# Nanobody substitutions against ribosomal protein uL29

The nanobody covers a mostly helical surface toward the N-terminus of uL29, along with part of a later helix. Acidic and polar side chains lie beside leucines and an arginine here. The target is large ribosomal subunit protein uL29 from the FCB group of bacteria.

Target sequence: MKATKPTELRELSVADLETRLEENRKSLRDMRFKKAVSGQLENPTALRVTRKEIARIETIITEKQGA

Starting nanobody: EVQLVESGGGLVQAGDSLRLSCTASGRTSLIYYVAWFRQAPGKEREFVSVIKLLDGNTDYADSVRGRFSISADSAKNTVYLQMNSLKPEDTAVYYCAVTLVGTSSGARRPEGYDHWGQGTQVTVSS

In silico complex, binder last:
Amino acid sequence: MKATKPTELRELSVADLETRLEENRKSLRDMRFKKAVSGQLENPTALRVTRKEIARIETIITEKQGA
Amino acid sequence: EVQLVESGGGLVQAGDSLRLSCTASGRTSLIYYVAWFRQAPGKEREFVSVIKLLDGNTDYADSVRGRFSISADSAKNTVYLQMNSLKPEDTAVYYCAVTLVGTSSGARRPEGYDHWGQGTQVTVSS
């Protein structure tokens, strides 16, 4: 699994960042749902990297909007 | 910008294996999905396989499930498609494609991908 460089994320528009954020949020929901219904062991690294990506994108959106 | 180069295609016999490579250059850390599509003469471009680089999640078309395997080597910025038990029906030009932001139309649809390689020919003779 490969972490995204924050400098490259900052090059995306807010609209593109929001699209990517929603993709990651959906992915997180899907991982949690599969665990709840099937008892499948999740890849623990996948959860962590997805959460980190979400947090990073949220921070960058806030920076771009002047907060 | 992202550039993609496919390699590893060729002529093989039915039952053989091939490994295709897709090497990315440019702004590669943004790549979100990497997919393989294929197009046989006179047919539309068909989904083969996809990997999400962030978490390693994969998906396959039913026609290749169990025979093909997609993987990534992040250190080399390269995604592989291992094709085992090849059939004449697998004959096509294979393309890699990427999206940097994800896709509302789904990872299986070619309309969701922004950057495409030039393709590599795979021919499987009986």

All structures and outcomes here are computed, and none has been tested experimentally. Numbering is sequential along each chain and follows no antibody scheme. Substitutions are always in the nanobody, and each variant is built on and compared with the reference, the best design so far.

## p.Arg27Thr and p.Leu54Gln

Arg27 in CDR1 forms a salt bridge with target Glu11, and Leu54 in CDR2 packs against target Val49 and Glu53. The variant is inferior by the score and has no reliable pose. Losing the charge pair or the nonpolar contact could be responsible.

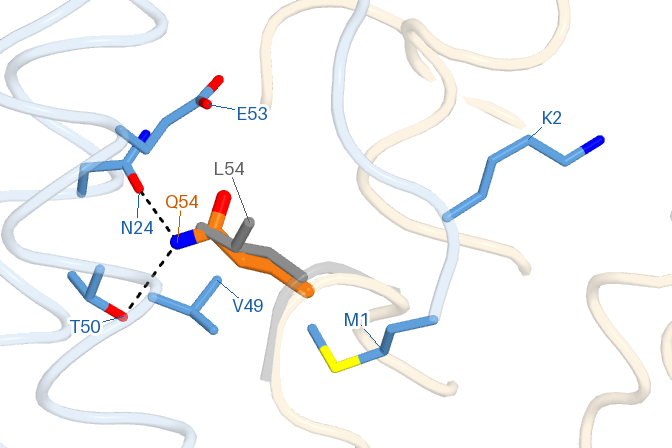
p.Leu54Gln near target Val49, Thr50 and Glu53, with the old side chain gray, the new one orange and target residues blue. Dashes in these pictures mark polar contacts in a single prediction; a bond that most other predictions lack is treated as absent in the text.

## p.Tyr33Arg and p.Asp55Ser

Tyr33 in CDR1 hydrogen-bonds to target Glu23, while Asp55 in CDR2 rests on target Ala46. By the score, this pair is inferior. Its placement is uncertain, so no contacts explain the result.

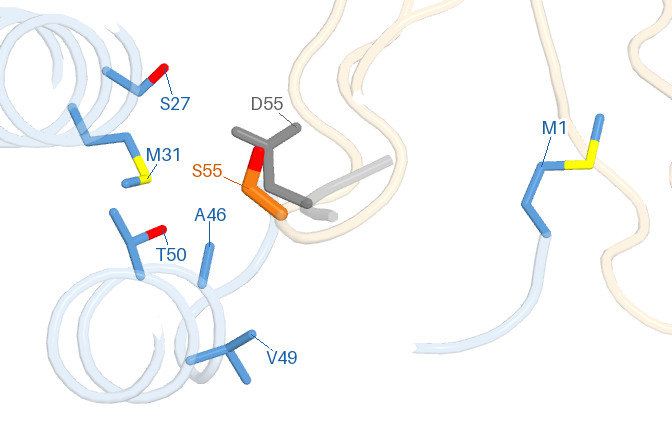
p.Asp55Ser near target Ser27, Met31 and Ala46.

## p.Tyr32Phe and p.Gly56Ala

Tyr32 in CDR1 lies against target Arg20, Glu23 and Asn24 and hydrogen-bonds to the last. Gly56 in CDR2 grazes target Met1. The variant is about level by the score, so the reference stays. Phe32 keeps the packing without the hydrogen bond, and Ala56 remains peripheral, suggesting that the ring matters more than its hydroxyl.

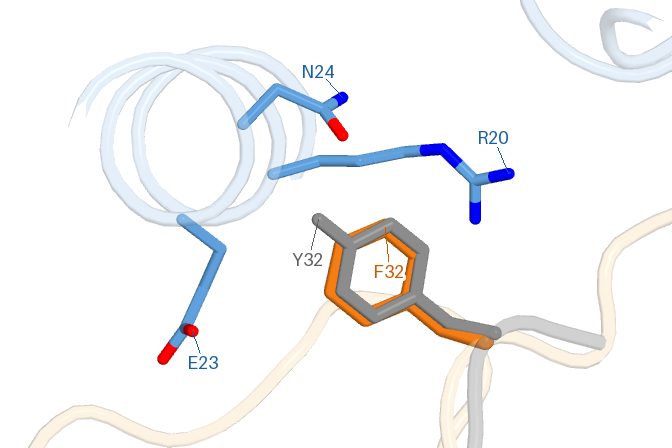
p.Tyr32Phe beside target Arg20, Glu23 and Asn24.

## p.Lys52Arg and p.Asp114Lys

Lys52 in CDR2 hydrogen-bonds to target Ser27, and Asp114 in CDR3 has no stable contact. The variant is superior by the score and becomes the reference. Arg52 bonds to target Asn24, Ser27 and Thr50, and nanobody Tyr33 gains packing on target Glu23. The guanidinium group's extra donors may suit this polar patch, although Lys114, still out of contact, could also contribute.

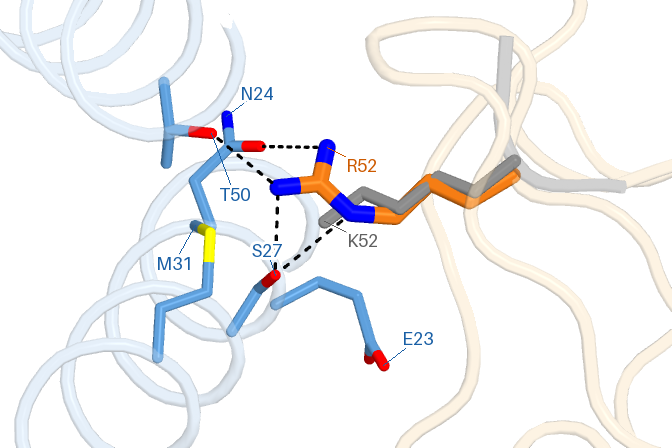
p.Lys52Arg among target Asn24, Ser27 and Thr50.

## p.Arg52Asp and p.Val101Gly

Arg52 holds those new hydrogen bonds. Val101 in CDR3 packs on target Asp16 and Thr19 and shares a backbone hydrogen bond with target Arg20. The result is far inferior by the score, with no dependable pose. Asp52 may be repelled by target Glu23, while Gly101 has no side chain to pack.

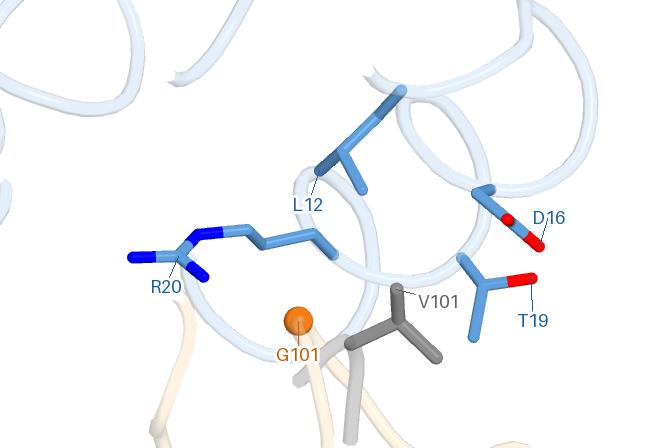
p.Val101Gly, overlaid on the earlier design's pose, near target Asp16, Thr19 and Arg20.

## p.Leu100Trp and p.Gly106Asp

In CDR3, Leu100 makes a backbone hydrogen bond with target Arg20, and Gly106 has no lasting contact. This pair is superior by the score and is carried forward. Trp100 keeps the bond and adds packing on target Leu12, a plausible nonpolar gain, while Asp106 stays out of contact.

Nanobody Asp55 now bonds to target Ser27, and the nanobody's Ser104 backbone to target Glu23. Nanobody Arg52 loses its bonds to target Asn24 and Thr50, and Tyr33 loses its packing. Neither substitution can be credited alone.

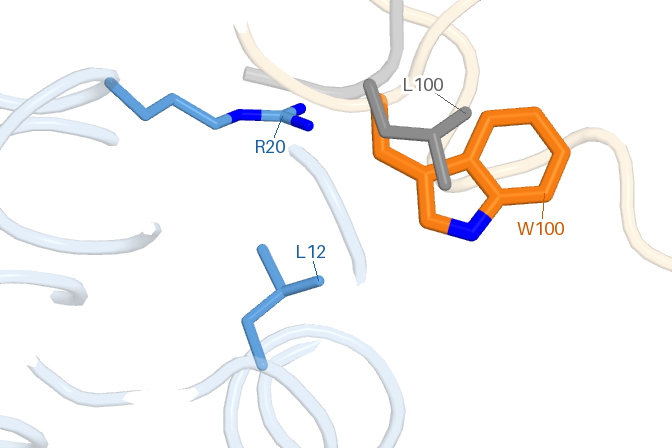
p.Leu100Trp beside target Leu12 and Arg20.

## p.Ser29Tyr and p.Leu54Ser

Ser29 in CDR1 packs against and hydrogen-bonds to target Glu8, and Leu54 covers target Val49, Thr50 and Glu53. By the score the variant is far inferior, and its pose is unresolved. Tyr29 may be too bulky, or a polar residue at 54 may again cost nonpolar contact.

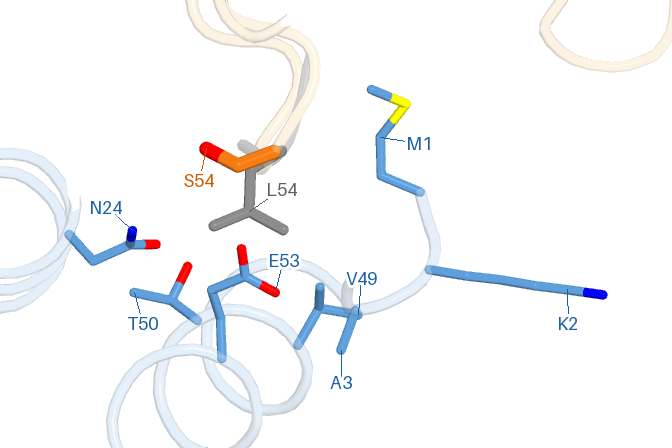
p.Leu54Ser near target Val49, Thr50 and Glu53.

## p.Gly102Arg

Gly102 in CDR3 only brushes target Thr19 and Glu23. Arginine here is far inferior by the score. It makes the same faint contacts, and nanobody Tyr33 loses its bond to target Glu23. The long side chain may disturb the loop without finding a partner.

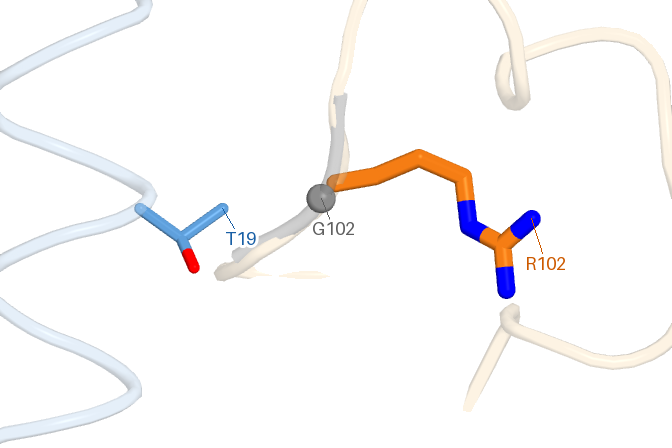
p.Gly102Arg beside target Thr19.

## p.Asn57Ser and p.Gly102Leu

Asn57 in CDR2 has no consistent contact, and Gly102 skims target Thr19 and Glu23. The pair is inferior by the score. Ser57 remains out of contact, and Leu102 only grazes target Thr19.

Nanobody Ala24 and Ile31 gain packing on target Met1, and Ser29 a backbone bond to target Thr4. Nanobody Leu30, Tyr32 and Asp55 lose contacts with target Leu9, Asn24 and Ser27, respectively. Bulk at 102 may shift the pose, though it is not isolated here.

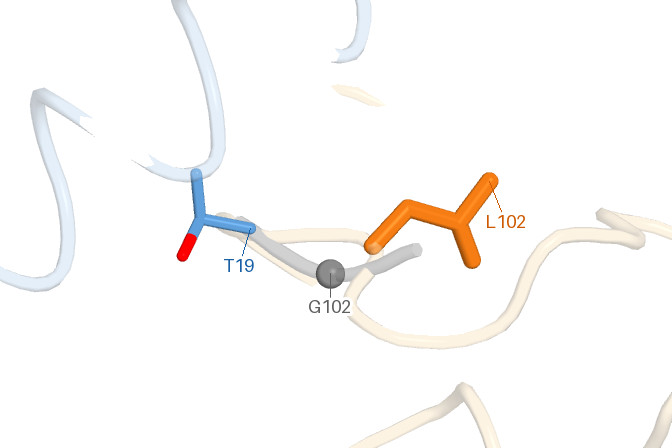
p.Gly102Leu beside target Thr19.

## p.Tyr32Trp and p.Arg52Phe

Tyr32 sits against target Arg20, Glu23 and Asn24, and in this reference Arg52 forms a salt bridge with target Glu23. The variant proves far inferior by the score and cannot be placed with confidence. Trp32 may crowd the helix, and Phe52 can supply neither charge nor hydrogen bonds.

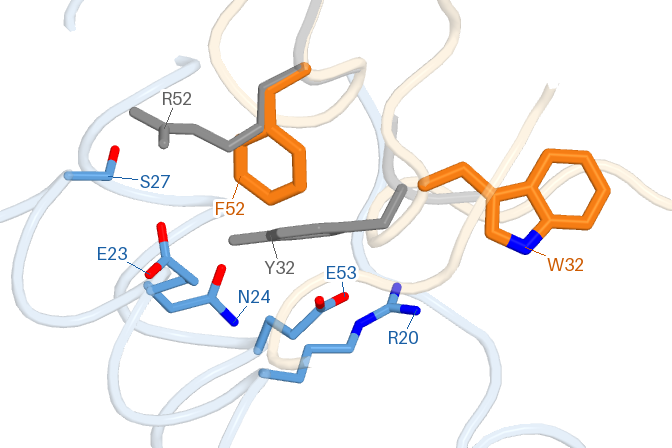
p.Tyr32Trp and p.Arg52Phe, overlaid on the earlier design's pose, near target Arg20, Glu23, Asn24 and Ser27.

## p.Thr103Tyr

Thr103 in CDR3 packs against target Glu23. Its replacement is far inferior by the score. Tyr103 hardly reaches that residue, while nanobody Ser29 gains a backbone bond to target Thr4. The ring may fit the loop poorly, but these contacts leave the size of the drop unexplained.

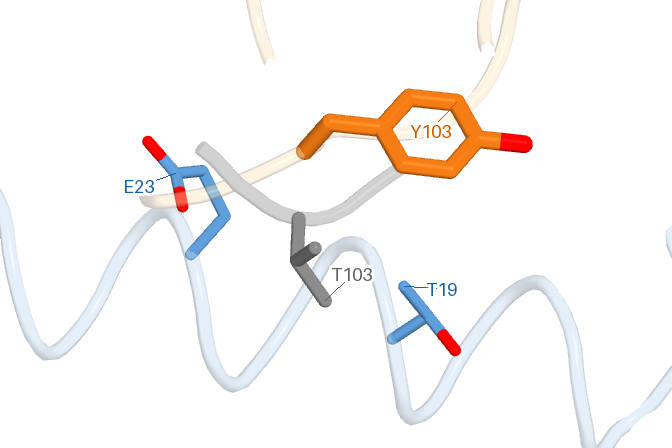
p.Thr103Tyr near target Thr19 and Glu23.

## p.Trp100Tyr and p.Ser104Lys

Trp100 packs on target Leu12 and bonds through its backbone to target Arg20. The backbone of Ser104, also in CDR3, bonds to target Glu23. Superior by the score, this variant becomes the reference. Both backbone bonds persist, but Tyr100 lacks the packing and nanobody Tyr33 loses its bond to target Glu23. Lys104 might complement the acidic surface, though the contacts do not account for the gain.

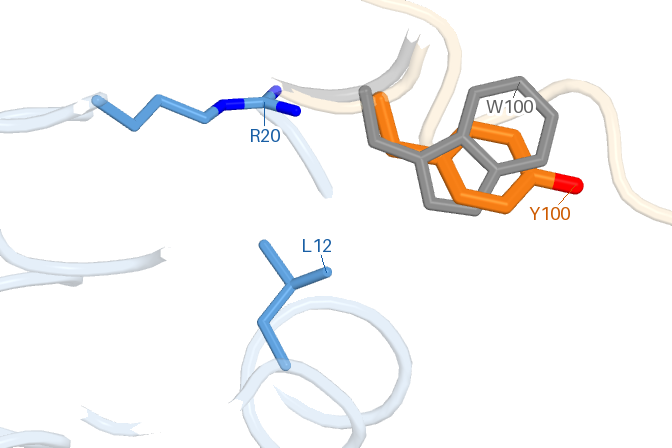
p.Trp100Tyr beside target Leu12 and Arg20.

## p.Gly102Ala

Gly102 lightly touches target Thr19 and Glu23. Alanine is roughly equivalent by the score and is not kept. Its contacts are equally faint, and nanobody Thr103 stops packing on target Glu23. A methyl group appears tolerable where larger side chains are not.

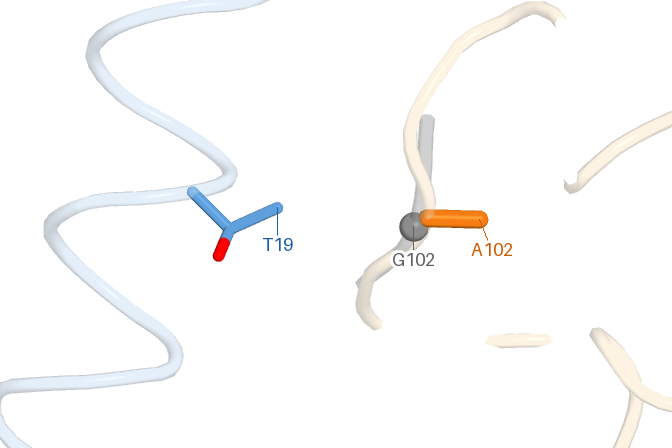
p.Gly102Ala beside target Thr19.

## p.Val101Thr

Val101 packs against target Asp16 and Thr19. Threonine is superior by the score and enters the reference. It still packs on target Asp16 and adds a hydrogen bond to that residue's backbone, probably because it offers a hydroxyl within valine's compact, branched shape. Nanobody Arg52 shows its salt bridge with target Glu23 and Tyr100 gains packing on target Leu12, while Thr103 loses its packing.

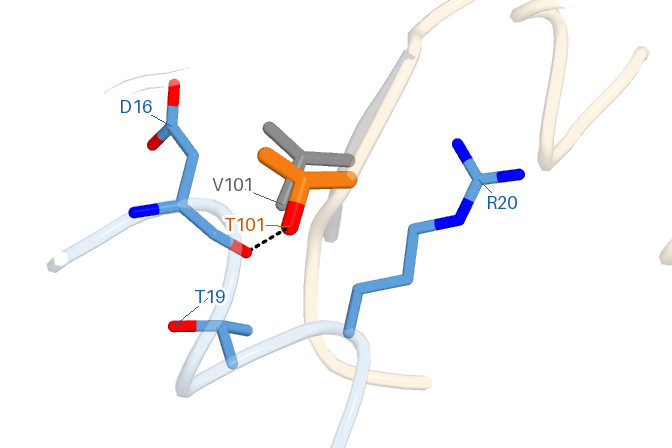
p.Val101Thr near target Asp16, Thr19 and Arg20.

## p.Leu53Phe and p.Thr101Arg

Leu53 in CDR2 grazes target Met1, and Thr101 packs on target Asp16 and bonds to its backbone. The combination is far inferior by the score. Phe53 stays marginal. Arg101 packs on target Asp16 and forms a salt bridge with it, and nanobody Tyr33 regains its bond to target Glu23. These gains apparently cannot offset the added bulk or the lost backbone bond.

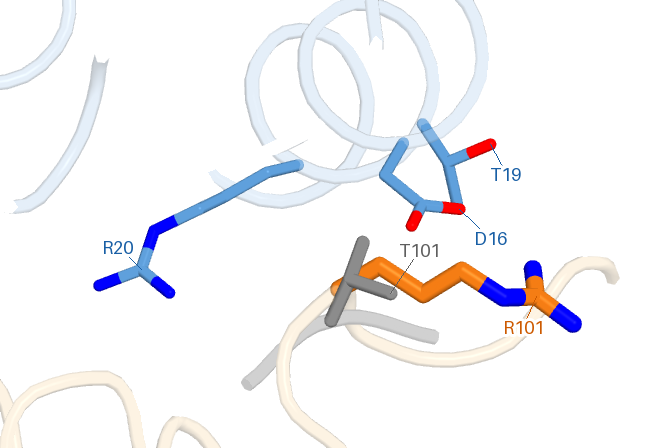
p.Thr101Arg near target Asp16, Thr19 and Arg20.

## p.Thr101Asn

Thr101 again starts against target Asp16, bonded to its backbone. By the score, asparagine is far inferior. It hydrogen-bonds to target Asp16, though no longer to the backbone, and packs on target Thr19. Nanobody Arg52 gains a bond to target Ser27. Polarity alone seems insufficient without the beta-branched shape shared by valine and threonine.

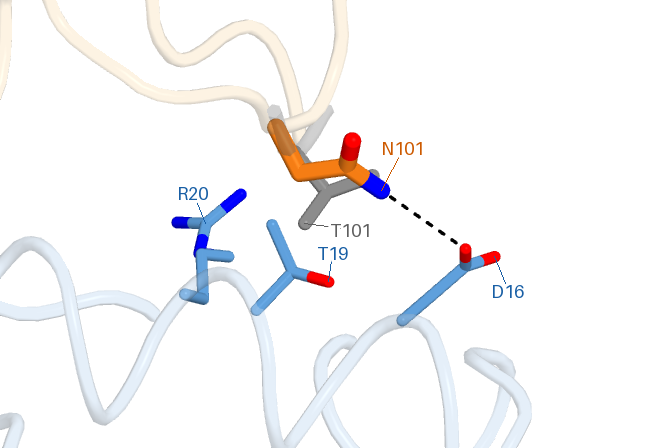
p.Thr101Asn near target Asp16, Thr19 and Arg20.

## p.Thr101Arg

This time the threonine against target Asp16 gives way to arginine with no accompanying substitution. The variant is far inferior by the score, and Arg101 merely brushes target Asp16 and Thr19. Nanobody Arg52 and Asp55 gain contacts with target Ser27 and Ala46, while Leu30 and Leu54 lose packing on target Leu9 and Thr50. Arginine alone suffices for a large drop, probably through poor fit.

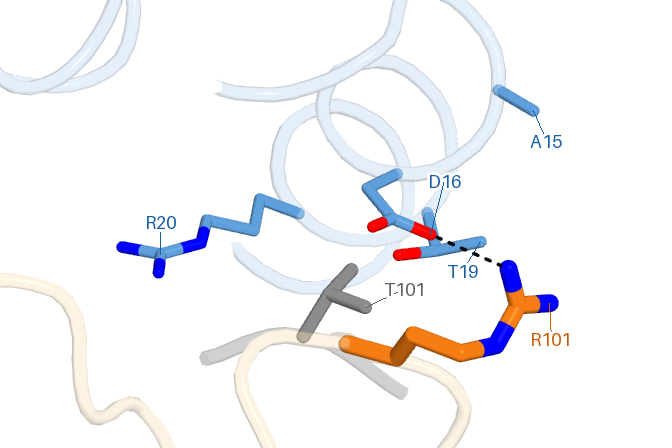
p.Thr101Arg near target Ala15, Asp16, Thr19 and Arg20.

## What the predictions favor on uL29

The best design is the p.Val101Thr variant, which also carries p.Lys52Arg, p.Leu100Tyr, p.Ser104Lys, p.Gly106Asp and p.Asp114Lys. It is far superior to the start by the score, and its interface is predicted with confidence.

Final nanobody: EVQLVESGGGLVQAGDSLRLSCTASGRTSLIYYVAWFRQAPGKEREFVSVIRLLDGNTDYADSVRGRFSISADSAKNTVYLQMNSLKPEDTAVYYCAVTYTGTKSDARRPEGYKHWGQGTQVTVSS

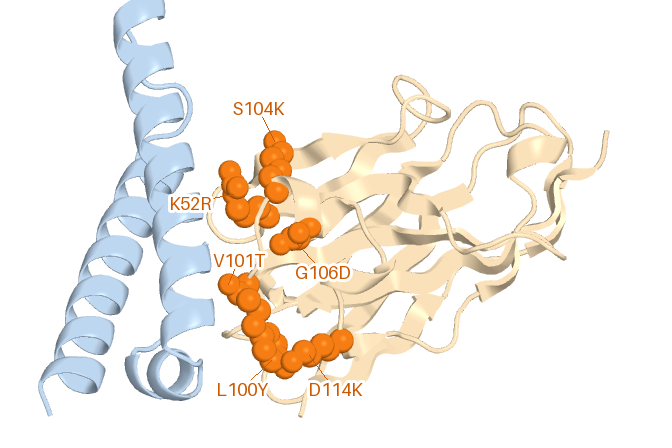
The final complex, with the target pale blue, the nanobody pale orange and side chains that differ from the start as orange spheres.

In CDR1, the predictions favor keeping Arg27 opposite target Glu11, a small hydrogen-bonding Ser29 at target Glu8, and nonpolar Leu30 over target Leu9 and Leu12. Nanobody position 32 accepts tyrosine or phenylalanine against target Arg20, Glu23 and Asn24. In CDR2, they favor Arg52 near target Glu23, nonpolar Leu54 on target Val49, and Asp55 bonded to target Ser27. Support for these choices comes from modelled contacts and paired substitutions.

In CDR3, the favored pattern is an aromatic residue at 100 beside target Leu12, threonine at 101 against target Asp16, and glycine or alanine at 102. Backbone bonds from nanobody positions 100 and 104 hold target Arg20 and Glu23. The clearest things to avoid, each tested alone, are arginine or asparagine at 101, arginine at 102 and tyrosine at 103. Along this stretch of the loop, the predictions favor compact side chains even with acidic target residues nearby.